Researcher: Which surface does this nanobody cover on its target, the NlpE C-terminal OB domain-containing protein from Acinetobacter?

Target: MMDTPDTANALDWVGTYQGVLPCHDCSGIDTELELTLDHHFVLKQKILGKSNNNYVNEVKGSFQFLNGSDQMIQLDSSGDSRIYYIGAQFIEMRGDKGQVLDQPESNFKLTKSLE

Starting nanobody: QVQLVESGGGLVQAGDSLRLSCAASGRTESTYAMAWFRQAPGKEREFVAAIQLYSGSTYYADSVRGRFTISKDNAKNTVNLRMNSLKSEDTAIYYCAAPSIALSSLVPSREAYVYWGQGTQVTVSS

Modelled complex:
């Protein structure tokens, strides 16, 4: 019986990822994304350094792996259908076709928290 | 790095229809959503409608639901607001807005939007 690579690696992506994502007219978007084994997410975002900067957004929903990939996920519409790449101990926000967002010196990676 | 330009405002009579357009230019791959806000004289800027550009999901303020329709034109990189059955209370400056690319949900709060156009005046006479 042959194990599929997807089954053997499923637990590497479960967890919480955190970072400050780029923002043009603010200091950044403090972002926490939790992925759970049942393919749900919890996304928390706070806009930093803007007037009335107590804005906090929390969104919950589901996600799916794209096209048989175990490294690309897409959030449902509650998460704006955003695509993320799953790397080793990080995830990276991607464009609507899965492409790396092309901004010099910009970092769209969220680092996995220890738990 | 994104520029937003509104057009289509004007003077109309109550009951008329009007169509606003918002053209985006610059690094438009950074815009995953667009919204309309409006500001009447002496009032705070208020949410009107928003659209997620990839999913097509739409949101409306209660005061305009059923009368206004937000839509996108992918070929022209524009978002439109069709306003039917206009009332005098719809008189305002209408602003097009877009959130930061890093923000992953549409919200009616002005604080979520970081790119703004200069606005277009809509005046509805009775």
């Amino acid at each position: 019986m042959m194990d599929t690579p997807d089954t053997a690696n499923a637990l590497d992506w479960v967890g919480t990822y955190q970072g400050v994502l780029p923002c043009h007219d603010c200091s950044g978007i403090d972002t926490e994304l939790e992925l759970t084994l049942d393919h749900h997410f919890v996304l928390k975002q706070k806009i930093l350094g803007k007037s009335n900067n107590n804005y906090v957004n929390e969104v919950k929903g589901s996600f799916q792996f794209l096209n048989g990939s175990d490294q690309m996920i897409q959030l449902d519409s509650s998460g704006d259908s955003r695509i993320y790449y799953i790397g080793a101990q990080f995830i990276e926000m991607r464009g609507d076709k899965g492409q790396v967002l092309d901004q010099p010196e910009s970092n769209f990676k969220l680092t996995k928290s220890l738990e | 790095q994104v520029q937003l330009v509104e057009s289509g405002g004007g003077l109309v009579q109550a009951g008329d229809s009007l169509r606003l357009s918002c053209a985006a230019s610059g690094r438009t791959e950074s815009t995953y959503a667009m919204a309309w806000f409006r500001q009447a004289p002496g009032k705070e800027r208020e949410f009107v409608a928003a659209i997620q550009l990839y999913s097509g999901s739409t949101y409306y303020a209660d005061s305009v639901r059923g009368r206004f329709t937000i839509s996108k034109d992918n070929a022209k990189n524009t978002v439109n607001l069709r306003m039917n059955s206009l009332k005098s209370e719809d008189t305002a400056i209408y602003y097009c807005a877009a959130p930061s690319i890093a923000l992953s949900s549409l919200v009616p709060s002005r604080e979520a939007y970081v790119y703004w156009g200069q606005g277009t005046q809509v005046t509805v006479s009775s």

Modeller: It covers several strands and their neighbouring loops. CDR3 lies across the target's I29, Q45 and N57 and reaches its H24 and D25, while CDR1 and CDR2 meet the charged loops carrying D80, R82 and D96. Numbering is sequential along each chain, not an antibody scheme. All structures and binding effects here are a prediction model's presumably reasonable guesses, not measurements.

Researcher: Each round is compared with the best design so far, the reference. What does Y54→F + S100→K do to the starting nanobody?

Modeller: It is predicted to diminish binding. Originally, binder Y54 rests against target D96, and binder S100 grazes several residues, including target R82. The variant cannot be placed reliably. Lysine may be crowded or repelled by that arginine, but the lost tyrosine hydroxyl could also matter.

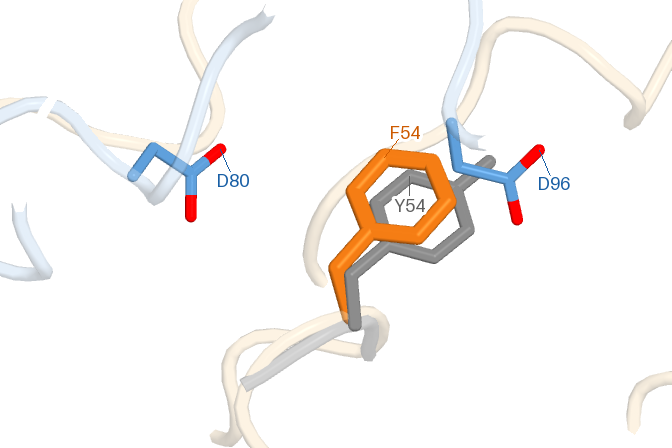
Y54→F laid onto the earlier pose, with the old side chain gray, the new one orange and target D80 and D96 blue. Here and below, any dashes link polar atoms that lie close in one sampled model; the description keeps to bonds found in a majority of the models.

Researcher: And Y32→F + V114→S?

Modeller: Computed binding goes up, making this the reference. Binder Y32 lies against target R82, whereas phenylalanine also contacts the target's D80, G95 and D96. At binder position 114, a nonpolar contact with target D25 becomes a hydrogen bond, plausibly a better match for a carboxylate. Either replacement could be responsible.

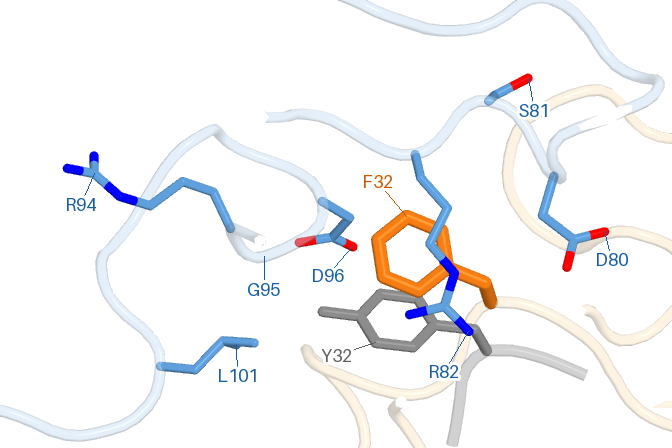
Y32→F among target D80, R82, G95 and D96.

Researcher: What about F32→Y + L103→Y?

Modeller: The pair is predicted to bind worse and is dropped. Binder Y32 hydrogen-bonds to the backbone of target R94 but loses phenylalanine's broader packing. Binder Y103 keeps leucine's contacts with target Q45 and I47, but trades target I29 for Y55 and N57. The new contacts may not repay the lost ones.

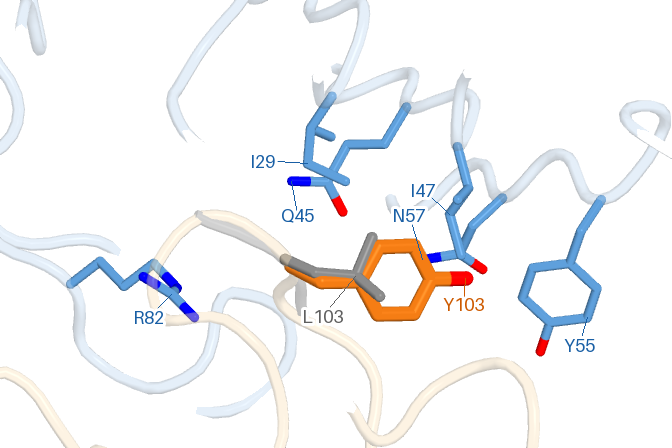
L103→Y beside target I29, Q45, I47, Y55 and N57.

Researcher: How does F32→K + Q52→H fare?

Modeller: Predicted binding hardly changes, so the reference stays. Binder K32 gains a salt bridge to target D96 but sits near the positive target R82. Binder H52 touches target D80 without glutamine's hydrogen bonds to that residue and target S77. Gains and losses may cancel.

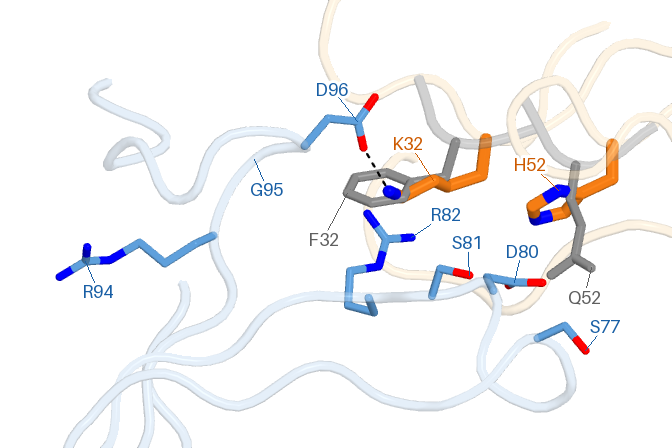
F32→K + Q52→H with target S77, D80, R82 and D96.

Researcher: And I101→V + S104→N?

Modeller: This is predicted to boost binding, and both replacements carry forward. Binder V101 keeps isoleucine's contacts with target R82, L101 and F108. Binder N104 retains a backbone hydrogen bond to target Q45 and adds packing against target L43 and G79. Its longer reach may help, though the valine could contribute too.

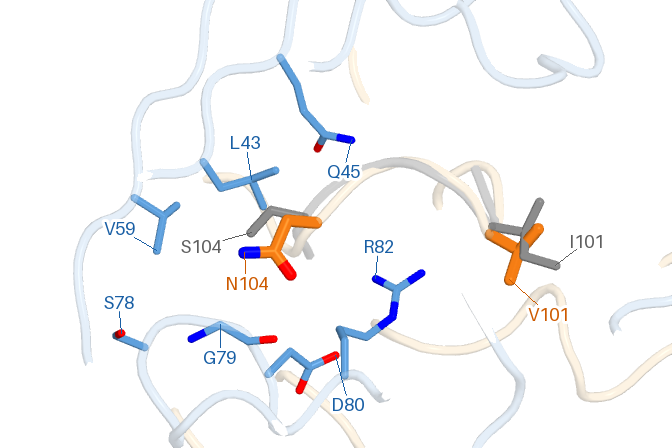
S104→N + I101→V near target L43, Q45, G79 and R82.

Researcher: What happens with S100→D + V107→S?

Modeller: Computed binding stays about level, and neither is kept. Binder position 100 moves its hydrogen bond from the backbone of target P22 to that of H24, but brings a negative charge near target D25. That may offset binder S107 contacting target Y55 more fully than valine does.

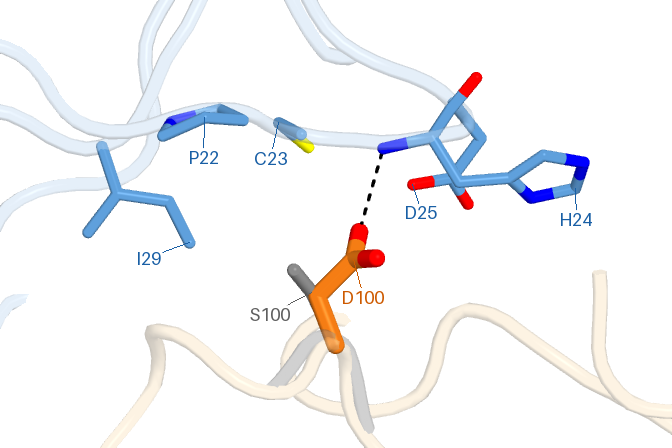
S100→D beside target P22, C23, H24 and D25.

Researcher: And S57→A + V101→I?

Modeller: Computed binding goes down, so the reference holds. Alanine loses binder S57's faint contact with target S77, while isoleucine has the same partners as valine. Elsewhere, binder Y54 loses a hydrogen bond to target D96, but other contacts appear, leaving no clear explanation.

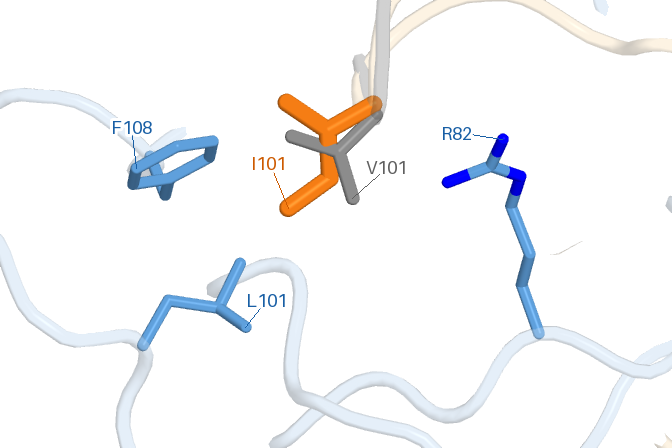
V101→I with target R82, L101 and F108.

Researcher: What comes of L103→D + S114→Y?

Modeller: The variant is predicted to bind far worse and is discarded. In the reference, binder L103 nestles against target I29, Q45 and I47, and binder S114 hydrogen-bonds to target D25. No dependable pose emerges afterwards. Burying a carboxylate beside isoleucines is probably costly, and tyrosine may not fit where serine does.

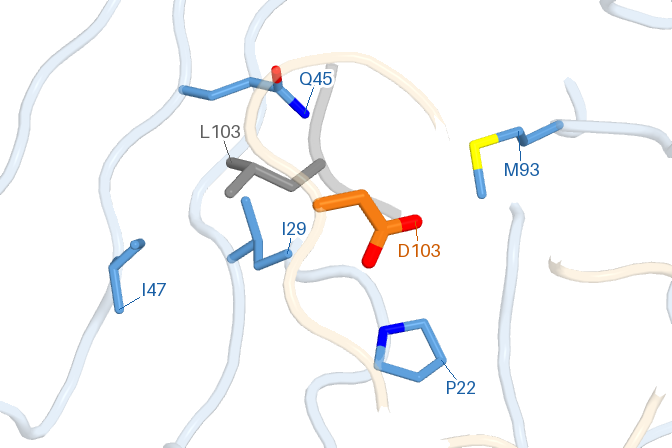
L103→D among target I29, Q45 and I47.

Researcher: How about Q52→K + Y113→F?

Modeller: It is predicted to bind better and becomes the reference. Where binder Q52 simply rests against target D80, lysine adds a salt bridge to it and a hydrogen bond to the backbone of target S77. Binder F113 keeps tyrosine's backbone hydrogen bond to target K50. The charge pair is a plausible cause, but it isn't isolated, and the whole pose shifts. Binder V101 now occupies the target's I29, Q45 and I47 patch, and binder E29 pairs backbone to backbone with target D96.

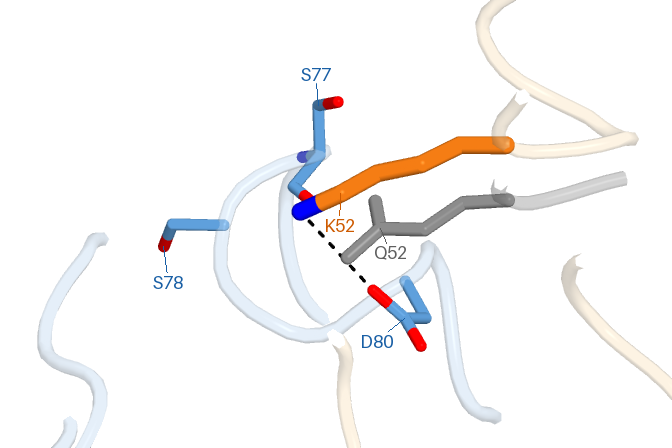
Q52→K beside target S77, S78 and D80.

Researcher: And F32→L + V101→G?

Modeller: Computed binding goes down sharply, leaving the reference in place. There, binder F32 lies against target S81, R82 and D96, while binder V101 covers the isoleucine patch. The variant's placement is uncertain. Glycine removes a side chain and loosens the loop, and leucine lacks the flat ring, so both sites may suffer.

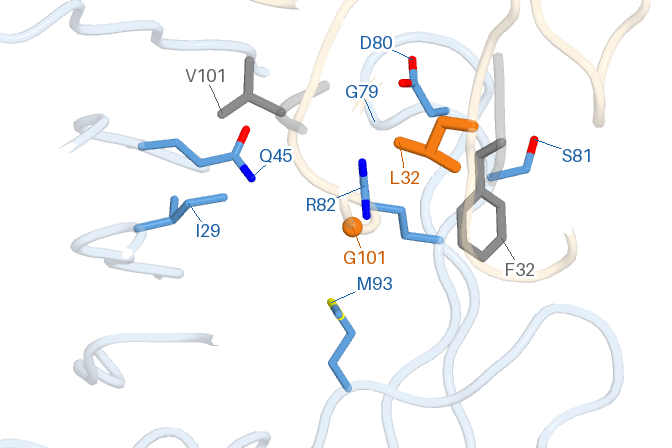
F32→L + V101→G laid onto the earlier pose, with target I29, Q45, S81 and R82.

Researcher: What does E29→F + N104→S give?

Modeller: Predicted binding is much the same, and the pair isn't adopted. Binder position 29 loses its hold on target D96, Q99 and L101, and binder N104's hydrogen bond to target N57 fades to a light touch with serine. New hydrogen bonds from binder S30 to target D96 may compensate.

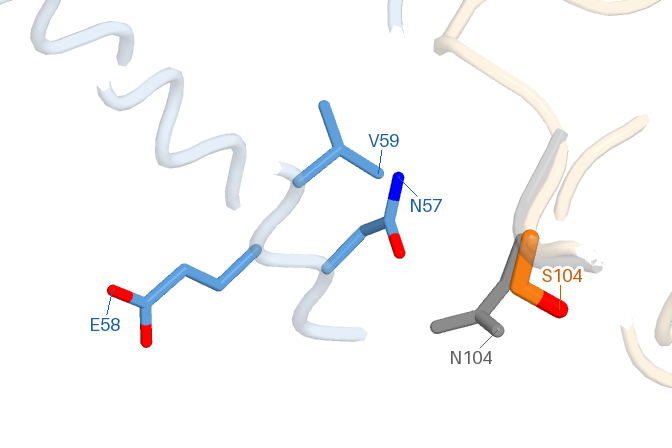
N104→S near target N57, E58 and V59.

Researcher: And E29→F + T31→I?

Modeller: There is little change in computed binding, so the reference stands. Here binder F29 preserves glutamate's contacts with target Q99 and L101 and its backbone bond to target D96, which needs no particular side chain. Binder position 31 has no lasting target contact as either residue.

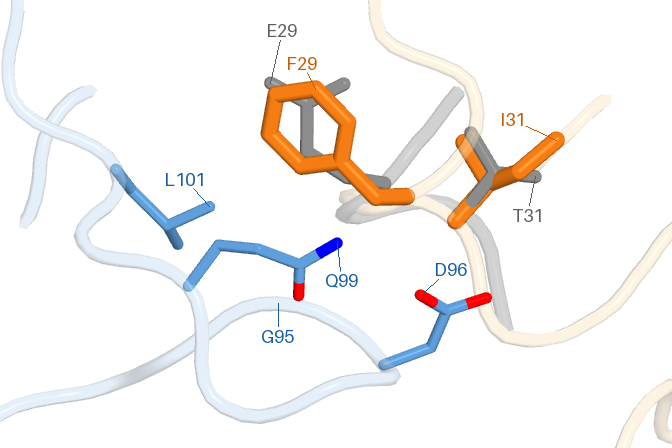
E29→F + T31→I with target D96, Q99 and L101.

Researcher: What about V101→D + E111→I?

Modeller: Together they are predicted to diminish binding greatly, and neither is retained. Binder V101 normally covers target I29 and I47, while binder E111 hydrogen-bonds to target K50 and S51 and leans on target Y55. Without a trustworthy new pose, I can only infer that charge suits the first site poorly, or that the second needs a polar side chain.

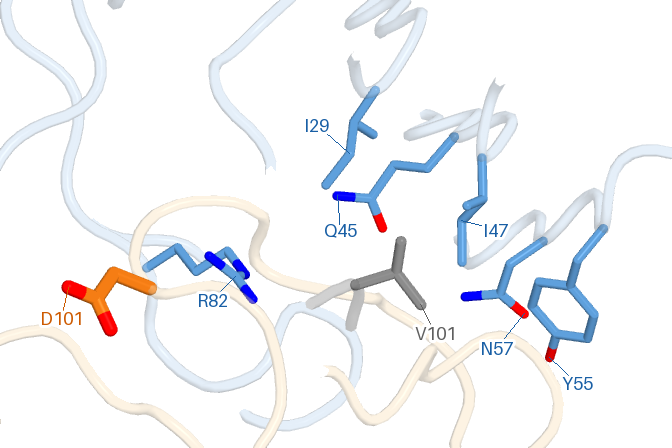
V101→D laid onto the earlier pose, near target I29, Q45 and I47.

Researcher: How does R27→N + S100→N turn out?

Modeller: It is predicted to bind much worse, so the reference is unchanged. Binder position 27 only brushes target D102 either way. Binder N100 presses against target C23 and I29, where serine makes only light contacts. The pose shifts, and binder F32 loses target S81 and R82. Asparagine may displace the loop, though similarly sized aspartate appears tolerated in the earlier pose.

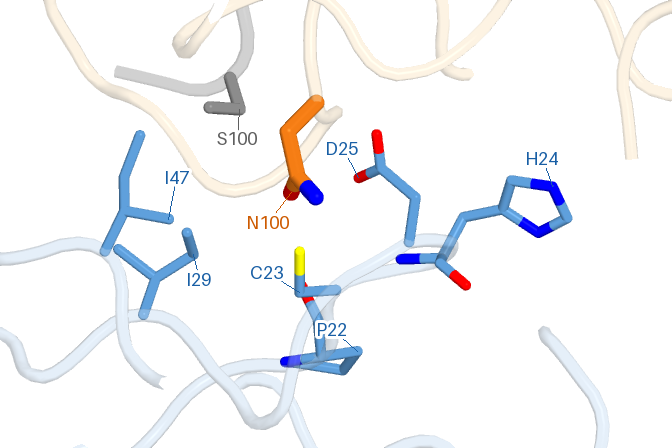
S100→N beside target C23, H24, I29 and I47.

Researcher: And F32→E + Y54→F?

Modeller: Computed binding goes down steeply, and the pair is set aside. In the reference, both binder rings touch target D96, and Y54 also hydrogen-bonds to it. The variant has no reliable placement. Presumably glutamate repels that aspartate, while phenylalanine cannot supply the hydrogen bond.

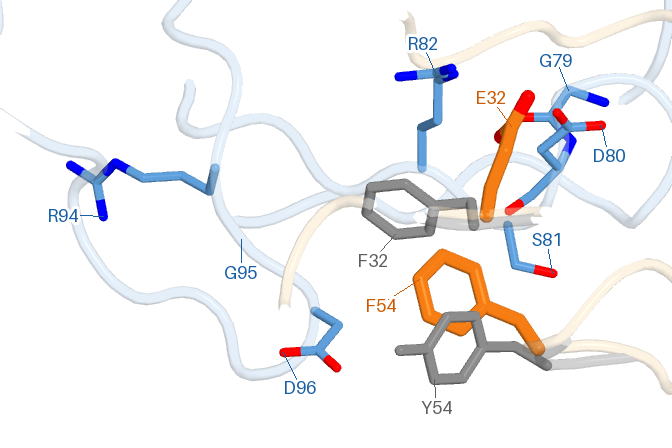
F32→E + Y54→F laid onto the earlier pose, with target D80, S81, R82 and D96.

Researcher: Which design comes out best overall?

Modeller: The one carrying Y32→F + Q52→K + I101→V + S104→N + Y113→F + V114→S. It is predicted to bind far better than the start, with a confidently modelled interface.

Final nanobody: QVQLVESGGGLVQAGDSLRLSCAASGRTESTFAMAWFRQAPGKEREFVAAIKLYSGSTYYADSVRGRFTISKDNAKNTVNLRMNSLKSEDTAIYYCAAPSVALNSLVPSREAFSYWGQGTQVTVSS

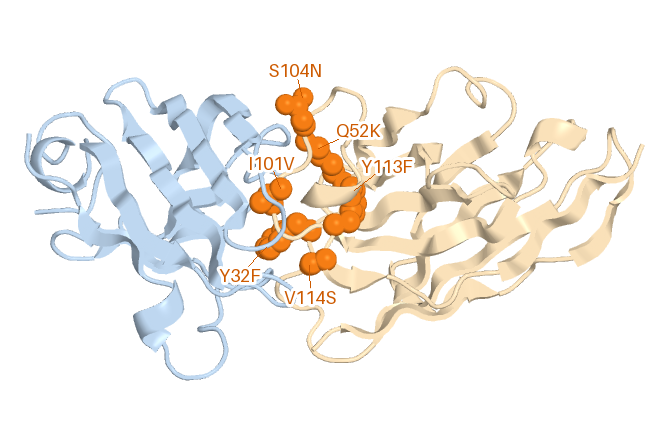
The whole final complex, with the target pale blue, the binder pale orange and side chains that differ from the start as orange spheres.

Researcher: What does this target want from a binder?

Modeller: Replacements come in pairs, so individual preferences are inferences. The predictions favor a compact hydrophobic side chain at binder position 101, over target I29 and I47, and phenylalanine at 32, against target R82 and D96. Around these they favor polar partners: binder K52 for target D80, binder Y54 for target D96, and a small residue, binder S114, beside target D25. Binder E111 holds the target loop at K50 and S51, while binder positions 29 and 31 look permissive.

They disfavor designs with aspartate at binder position 101 or 103, glycine at 101, glutamate or leucine at 32, lysine or asparagine at 100, or no hydroxyl at 54.